# Designing a minibinder against an Alteromonadaceae Nudix hydrolase domain

The target is a Nudix hydrolase domain-containing protein from Alteromonadaceae.

Target sequence: MDKTTFFSRFHCQTARHSEPDYPLRHSARQAAVMMTLFGEDELEMLFTVRASHLRHHGGQISFPGGGREPADSDLLATALRECEEEIALPASHITPVGQLSPYKTISGFEVTPFIGWTAQLPALNADPSEVESIFSVPLAHLIHPANQHVHWVNRHGRDFPIYFIPWTDKLIWGATAAFIRNLSHLLRV

Starting binder sequence: EPVRFSRDEIKAYVRRMAREMDPDGDFVLEVIPYRDSNGTILIVVEVYREDSDRSNPEFLFVFLKEAGDSKFRFLAEIPFDPFN

Computed backbone of the complex, before any changes:
Amino acid sequence: MDKTTFFSRFHCQTARHSEPDYPLRHSARQAAVMMTLFGEDELEMLFTVRASHLRHHGGQISFPGGGREPADSDLLATALRECEEEIALPASHITPVGQLSPYKTISGFEVTPFIGWTAQLPALNADPSEVESIFSVPLAHLIHPANQHVHWVNRHGRDFPIYFIPWTDKLIWGATAAFIRNLSHLLRV
Amino acid sequence: EPVRFSRDEIKAYVRRMAREMDPDGDFVLEVIPYRDSNGTILIVVEVYREDSDRSNPEFLFVFLKEAGDSKFRFLAEIPFDPFN
């Protein structure tokens, strides 16, 4: 998908789709992630591989992001701060495009995904305390229905979907994949 | 290079990995395949404790075989804990 088509479809939507999320009994902690796009003719999206000792194989795939801090003026400021901290992508390089509906995670966060675009991707640098590596995936792959898989699990007597988007030797799953599915619905006519 | 698995080898591998995480545990496996329009097969293995009510899996193990490949590769182990 090229940049012109993306902006046309994303900004022309009058209703937002939201995948089923986890109901929370208490006020969720607020968090934000930045879904950064780059390119012109074939947009790509940036991802991080989290530094983690909890997994035997492959670190968890996510967008730069984290919890809101008192100094953040809003959730967009949270997403931009986390980008600079985690991958050295300065806020000045990101043109905010918009946001997706908030998504409640099983971990007790309400996550607002922001969409950003950069005309020229600078040299990125992973913060090794939080990020093992940085990679990109073509947007066309992410939003293609044939590359999105839904697995239903029972949780406390209710069925919940887990989403999977494989890419090479990596697996995008859970909330990160749900954000991509929500975006893909906005990009459909 | 990542280890590759036949479909028959997947259950044995997952059972071994579960036992390594909890040597005293007894586990029941459920194997669920998905196929996409490109001929890719995604296998999700749900791991339950035998004495559980089956309301939550303990883990998911995910394997993938692309069209043209003869074997699966392991992609992810996903702990299913609502508070992790």
């Amino acid at each position: 998908m090229d940049k012109t088509t993306f902006f046309s479809r994303f900004h022309c939507q009058t209703a937002r789709h939201s995948e089923p999320d986890y109901p929370l009994r208490h006020s969720a902690r607020q968090a934000a992630v930045m879904m950064t796009l780059f390119g012109e003719d074939e947009l790509e999206m940036l991802f991080t591989v989290r530094a983690s000792h909890l997994r035997h194989h492959g670190g968890q795939i996510s967008f730069p992001g984290g919890g809101r801090e008192p100094a953040d003026s809003d959730l967009l400021a949270t997403a931009l701060r986390e980008c600079e901290e985690e991958i050295a992508l300065p806020a000045s390089h990101i043109t905010p495009v918009g946001q997706l509906s908030p998504y409640k995670t099983i971990s007790g966060f309400e996550v607002t995904p922001f969409i950003g675009w950069t005309a020229q991707l600078p040299a990125l640098n992973a913060d090794p305390s939080e990020v093992e590596s940085i990679f990109s995936v073509p947007l066309a792959h992410l939003i293609h229905p044939a590359n999105q898989h839904v697995h239903w699990v029972n949780r406390h007597g209710r069925d919940f979907p887990i989403y999977f988007i494989p890419w090479t030797d990596k697996l995008i799953w859970g909330a990160t994949a749900a954000f991509i599915r929500n975006l893909s619905h906005l990009l459909r006519v | 290079e990542p280890v590759r698995f036949s479909r028959d080898e997947i259950k044995a591998y997952v059972r071994r990995m579960a036992r390594e995480m909890d040597p005293d545990g007894d586990f029941v496996l459920e194997v669920i395949p998905y196929r996409d329009s490109n001929g890719t097969i995604l296998i999700v293995v749900e791991v339950y404790r035998e004495d559980s009510d089956r309301s939550n899996p303990e883990f998911l193990f995910v394997f993938l075989k692309e069209a043209g490949d003869s074997k699966f590769r392991f992609l992810a182990e996903i702990p299913f804990d609502p508070f992790n």

Every structure and binding outcome described here is a computed prediction rather than an experimental measurement.

1. The first variant changes the starting binder by Y34F, D36E, E77L and D81E. Tyr34, on the first strand, packs against and hydrogen-bonds to target His151, while Asp36, Glu77 and Asp81 only graze the target. Predicted binding is greatly reduced, and no reliable complex emerges. No one of the four changes can be blamed, and the starting design remains the parent sequence.

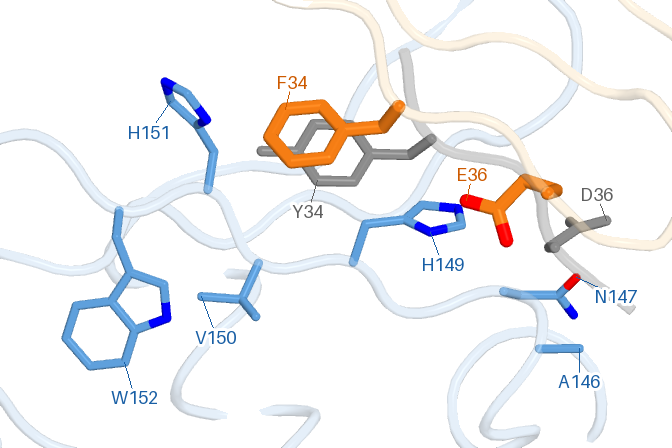
Y34F and D36E near target Asn147, His149 and His151, with old side chains in gray, new ones in orange and target residues in blue. These views use one predicted model apiece and draw its polar contacts as dashes; the description keeps to bonds found in a majority of the models.

2. Y34L alone replaces the binder's aromatic ring and hydroxyl at target His151 with a branched aliphatic side chain. Predicted binding improves, and this variant becomes the parent sequence. Leu34 packs against both His151 and Phe164 of the target, although binder Glu46 stops packing on His151. In this setting, the added nonpolar contact seems to outweigh the lost hydrogen bond.

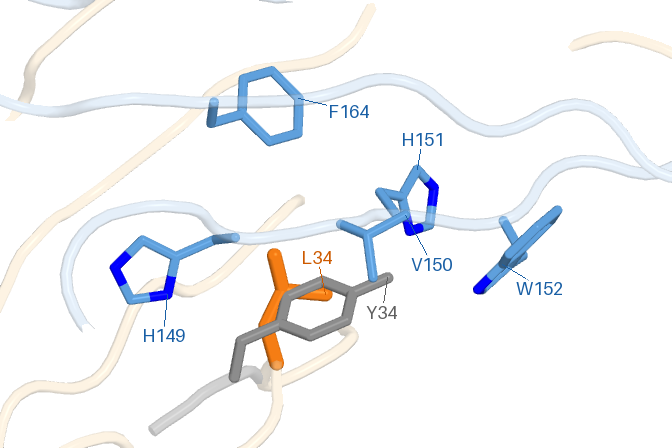
Y34L beside target His149, His151 and Phe164.

3. D81Y alters a binder loop residue that, in the current parent, forms a salt bridge with target Arg155. Predicted binding is essentially unchanged, so Asp81 stays. Tyr81 hydrogen-bonds to Arg155 through its backbone, and binder Pro57 gains contact with target Val153. These contacts may compensate for the lost charge pair.

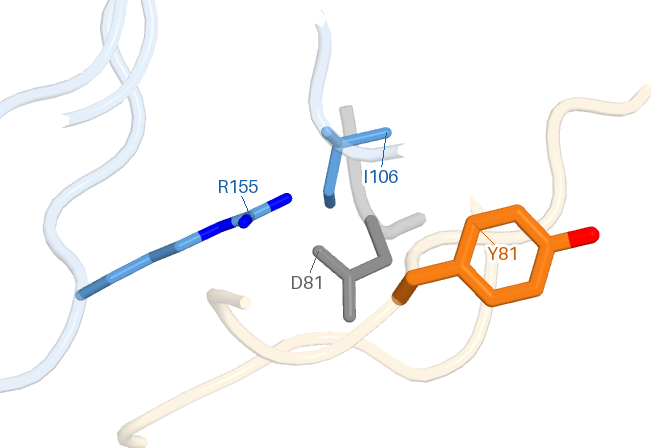
D81Y with target Ile106 and Arg155.

4. L34M puts a longer, unbranched side chain where the binder's leucine rests on target His151 and Phe164. This reduces predicted binding, and Leu34 is kept. Methionine touches the same two residues, and binder Asn56 gains contact with target Arg155, so the contacts do not explain the decline. Holding a more flexible side chain in place may carry a cost.

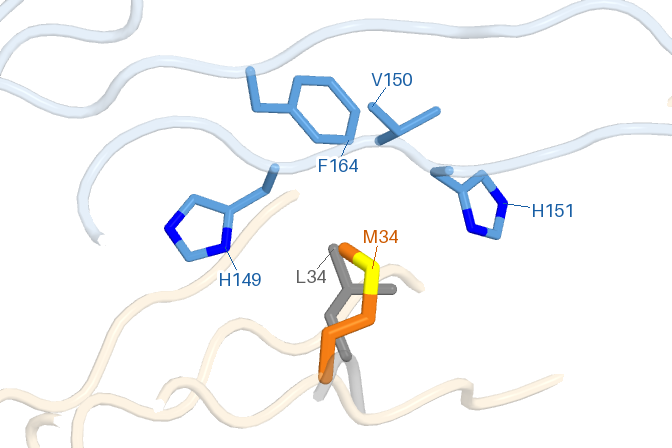
L34M beside target His151 and Phe164.

5. T40V swaps a hydroxyl for a methyl group on the binder's second strand, where Thr40 lightly brushes target His149. Predicted binding is reduced, and the change is dropped. Val40 has no consistent target contact, while its neighbor Ile41 now packs on His149. That exchange offers no clear reason for the loss.

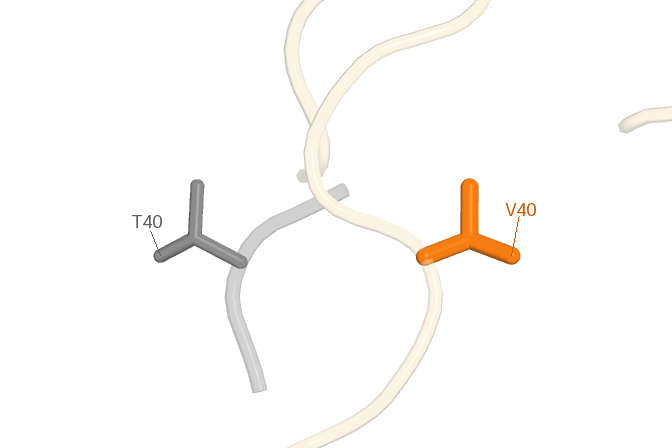
T40V, with the old binder superimposed on the new pose and no target residue near enough to draw.

6. L75Y, I78G and F80Y alter the binder's fourth strand and the following loop. Leu75 packs on target Asp169 and Leu171, Ile78 on Phe164 and Trp173, and Phe80 on Val153 and Arg155. Predicted binding is sharply reduced, with no dependable pose, and the parent sequence stands. Glycine removes a side chain from two aromatic partners and tends to destabilize strands, but either tyrosine could also contribute.

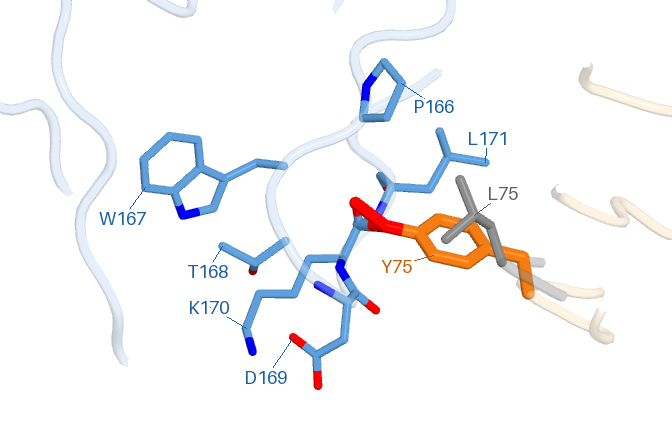
L75Y beside the target segment from Pro166 to Leu171.

7. M21D places a negative charge in the binder's helix, where Met21 makes only glancing contact with target His57. Predicted binding is about the same, and Met21 is retained. Asp21 has no lasting target contact, and binder Glu46 resumes packing on target His151. This helix position appears to contribute little to the interface.

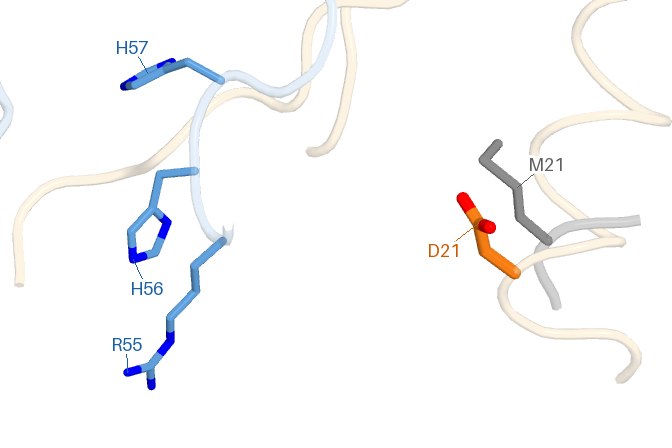
M21D near target Arg55, His56 and His57.

8. The next variant combines L42S, L64I, F80Y and P82F. Binder Leu42 packs on target His149, Leu64 grazes Pro166, Phe80 lies against Val153 and Arg155, and Pro82 rests on Ile162. The result is a large reduction in predicted binding, with no credible complex, and the parent sequence is kept. Serine removes nonpolar surface and Phe82 adds bulk to a loop, but their effects cannot be separated from the others. F80Y, shared with variant 6, is another unproven suspect.

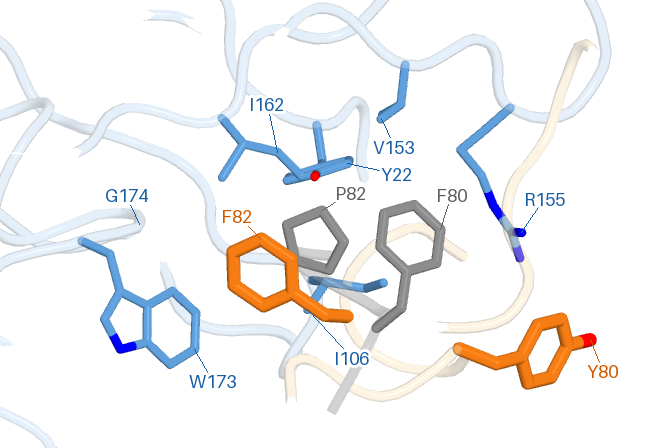
P82F and F80Y among target Ile106, Val153, Arg155, Ile162 and Trp173.

9. S55R, A76Q and F83L are made together. The binder's loop residue Ser55 brushes target Asn154, Ala76 on the fourth strand packs on Leu171, and Phe83 near the C terminus packs on Phe160. Predicted binding is improved, and all three changes enter the parent sequence. Gln76 keeps the Leu171 contact, Arg55 has no stable partner, and Leu83 merely skims target Ile106. These contacts do not account for the gain.

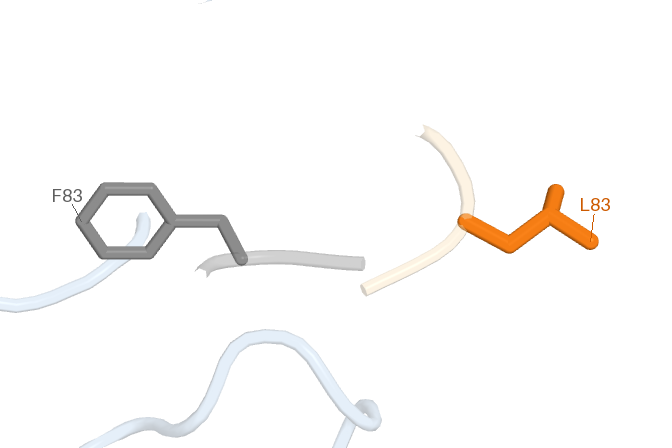
F83L, with the old binder overlaid on the new pose and no target residue close enough to show.

10. L34Y restores the binder's original tyrosine in place of the leucine that packs on target His151 and Phe164. Predicted binding improves, and Tyr34 is carried forward. The binder shifts, with Tyr34 packing on target His149 and His151 and hydrogen-bonding to His151. Binder Asp36 now packs on target Asn147, and Ser37 leaves Ala146 to hydrogen-bond to Asn147 through both backbone and side chain. Binder Leu42 loses contact with His149. Since leucine was favored in variant 2, the preference at position 34 appears to depend on the rest of the binder; the changes from variant 9 may allow a pose that suits tyrosine.

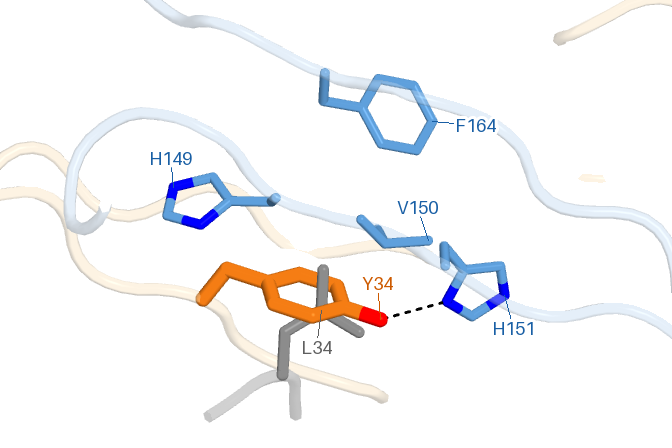
L34Y with target His149, His151 and Phe164.

11. L64I, F74Y and P79L fall on the binder's third and fourth strands. Leu64 grazes target Pro166 and Thr168 to Lys170, Phe74 has no regular partner, and Pro79 packs on Trp173. Predicted binding is reduced, so none is adopted. Ile64 remains marginal, and neither Tyr74 nor Leu79 holds a target contact. Binder Phe80 loses its backbone hydrogen bond to target Arg155, and Pro82 leaves Ile106. Replacing the rigid proline may rearrange this stretch, although new contacts also form and the change is not tested alone.

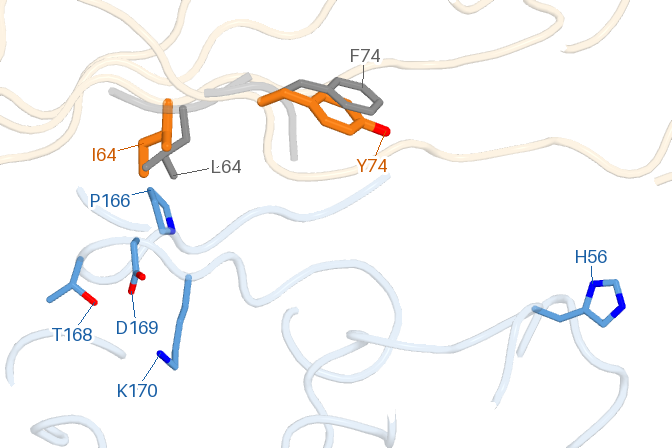
L64I and F74Y near target His56, Pro166 and Thr168 to Lys170.

12. This variant carries S37Q, L42M, E66K and N84L. Binder Ser37 hydrogen-bonds to target Asn147, Leu42 packs on Phe164 and Leu171, Glu66 packs on Thr168 and Asp169, and Asn84 has no settled partner. Together they leave predicted binding roughly unchanged, and the parent sequence stays. Gln37 keeps the Asn147 bonds and reaches target His144, while Met42 covers His149, Phe164 and Pro166. Lys66 retains only Thr168, and Leu84 packs on Ile106 and makes backbone hydrogen bonds to Arg155 and His156. Binder Val44, Leu75 and Pro79 lose packing, which may offset these gains.

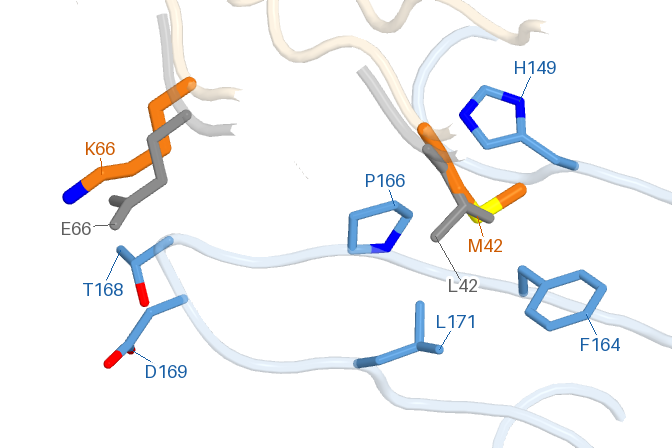
L42M and E66K with target His149, Phe164, Pro166, Thr168, Asp169 and Leu171.

13. I32M, S37L, L42S and P82M each replace an interface residue of the binder. Ile32 packs on target His151, Ser37 bonds to Asn147, Leu42 covers Phe164 and Leu171, and Pro82 meets Ile106. Predicted binding is greatly reduced, and the set is discarded. In a shifted pose, Leu37 and Ser42 lack steady contacts, both methionines only skim the target, and binder Ile78 leaves Phe164. A nonpolar side chain where hydrogen bonds were made, and a small polar one on a hydrophobic patch, are both plausible causes.

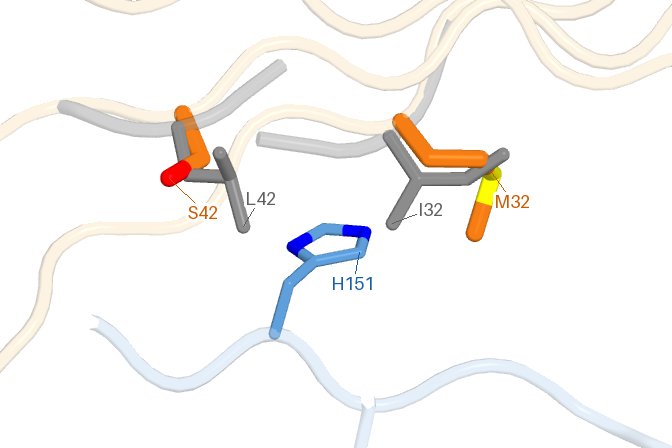
L42S and I32M near target His151, with the old binder superimposed on the new pose.

14. N38L, N56S, E66Q and F80L all lie in binder loops. Asn38 hydrogen-bonds to target His141 and Asn56 to the backbone of His156. Glu66 packs on Thr168 and Asp169, while Phe80 packs on Val153 and Arg155 and bonds to the latter through its backbone. Here predicted binding is improved, giving a new parent sequence with all four changes. Leu38 packs on His141, Ser56 bonds to the backbones of both Asn154 and His156, Gln66 keeps Thr168, and Leu80 touches only lightly. Binder Leu42, Pro57 and Leu60 gain packing on target His149, Val153 and His151, respectively, while Pro79 leaves Trp173. The added backbone bond, closer strand packing and removal of a negative charge beside Asp169 may each help.

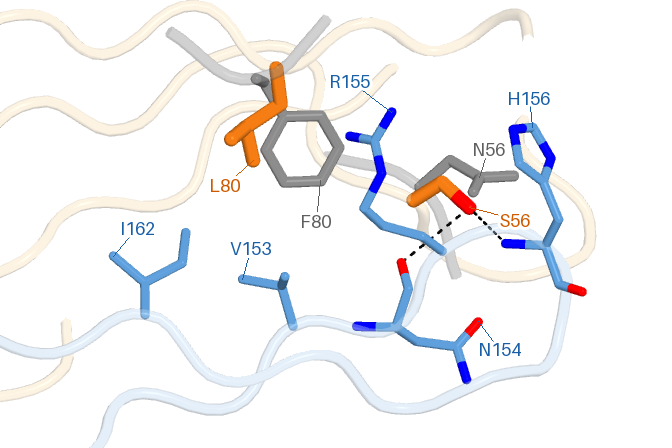
F80L and N56S along target Val153 to His156, with Ile162.

15. S37T adds a methyl group to the binder serine that hydrogen-bonds to target Asn147. Predicted binding is effectively unchanged, and Ser37 stays. Thr37 preserves the backbone and side-chain bonds and packs on target His144 and Asn147, while binder Leu42 gains Pro166. Together with the results for glutamine and leucine, this suggests that hydrogen bonding matters more here than size.

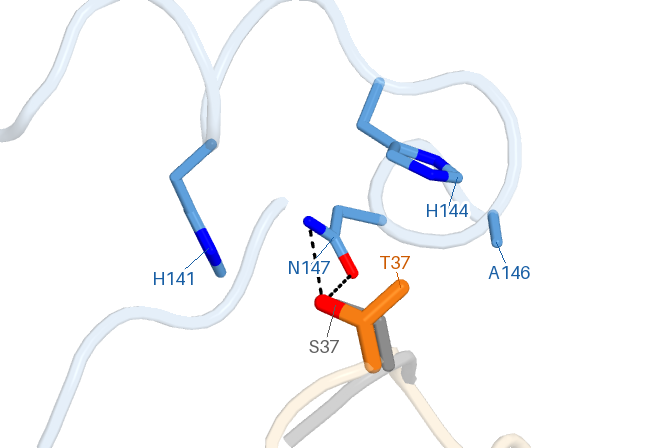
S37T among target His141, His144, Ala146 and Asn147.

16. D36A removes the carboxylate from the binder's first-strand residue that packs on target Asn147. This single change greatly reduces predicted binding, so Asp36 is kept. Ala36 touches target His149 instead. Binder Tyr34 loses its packing on His149, Ser37 its backbone bond to Asn147, and Leu38 its contact with His141, and new contacts elsewhere do not compensate. Aspartate probably positions this strand end and loop, a larger role than its own packing suggests.

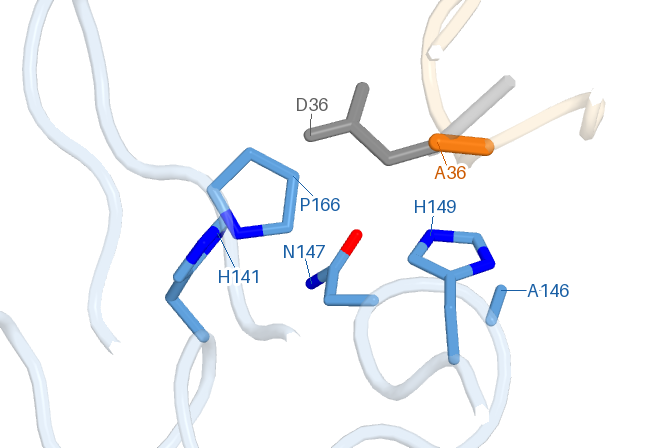
D36A near target His141, Ala146, Asn147, His149 and Pro166.

17. D36P, L42I, E46I and R55V are introduced together. Binder Asp36 packs on target Asn147, and Leu42 on His149, Phe164 and Leu171. Glu46 packs against and hydrogen-bonds to His151, and Arg55 grazes Asn154. Predicted binding is much reduced, and the parent sequence is retained. The pose shifts, bringing Pro36 to target Pro166 and leaving the other new side chains with only slight contacts. Binder Tyr34 moves from His151 to Phe164, and Ser37 loses its backbone bond to Asn147. Given variant 16, losing Asp36 may be enough, though the other changes could add to the damage.

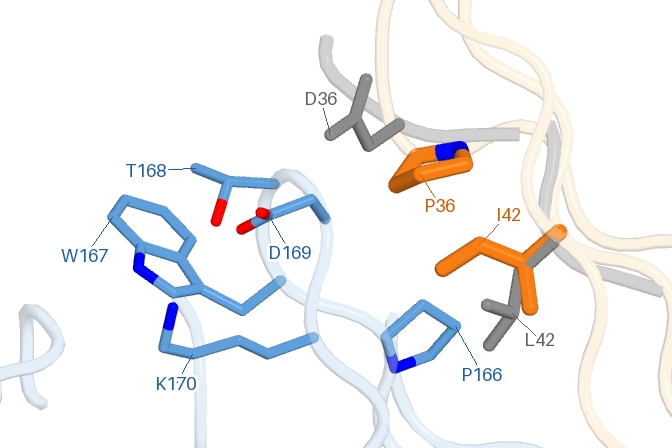
D36P and L42I beside target Pro166 to Lys170, with the old binder overlaid on the new pose.

The best design overall is variant 14, which differs from the start by N38L, S55R, N56S, E66Q, A76Q, F80L and F83L. Its predicted binding is greatly improved over the starting design, and its interface is modelled with confidence.

Final binder sequence: EPVRFSRDEIKAYVRRMAREMDPDGDFVLEVIPYRDSLGTILIVVEVYREDSDRRSPEFLFVFLKQAGDSKFRFLQEIPLDPLN

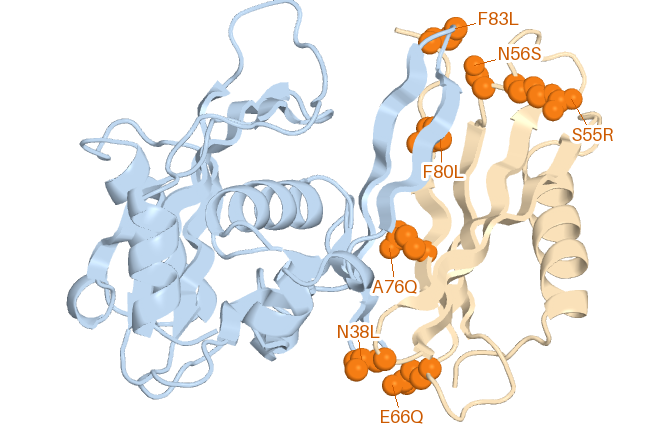
The whole final complex, with the target in pale blue, the binder in pale orange and side chains that differ from the start as orange spheres.

The predictions favor a binder that lays its strands across the target's His149, His151, Phe164, Leu171 and Trp173. Nonpolar side chains at binder positions 32, 42, 44, 60, 62, 75 and 78 cover this surface, while Tyr34 and Glu46 hydrogen-bond to His151. At position 34, leucine is preferred to methionine and tyrosine in the early background, but tyrosine is preferred to leucine in the later one.

At the target's Asn147, the predictions favor binder Asp36 followed by a hydrogen-bonding residue such as serine or threonine. Around the rim, the best model places binder Leu38 on target His141, Ser56 against the backbone of Asn154 and His156, neutral Gln66 on Thr168, and Arg73 in a salt bridge with Asp169. None of these rim contacts is tested alone.

The clearest changes to avoid are D36A and, less severely, T40V. Serine at 42, glycine at 78 and tyrosine at 80 also look unfavorable, though they appear only in combinations. Additional contacts do not by themselves improve predicted binding, and the models favor keeping the side chains that appear to hold the binder's sheet and loops in position on the target.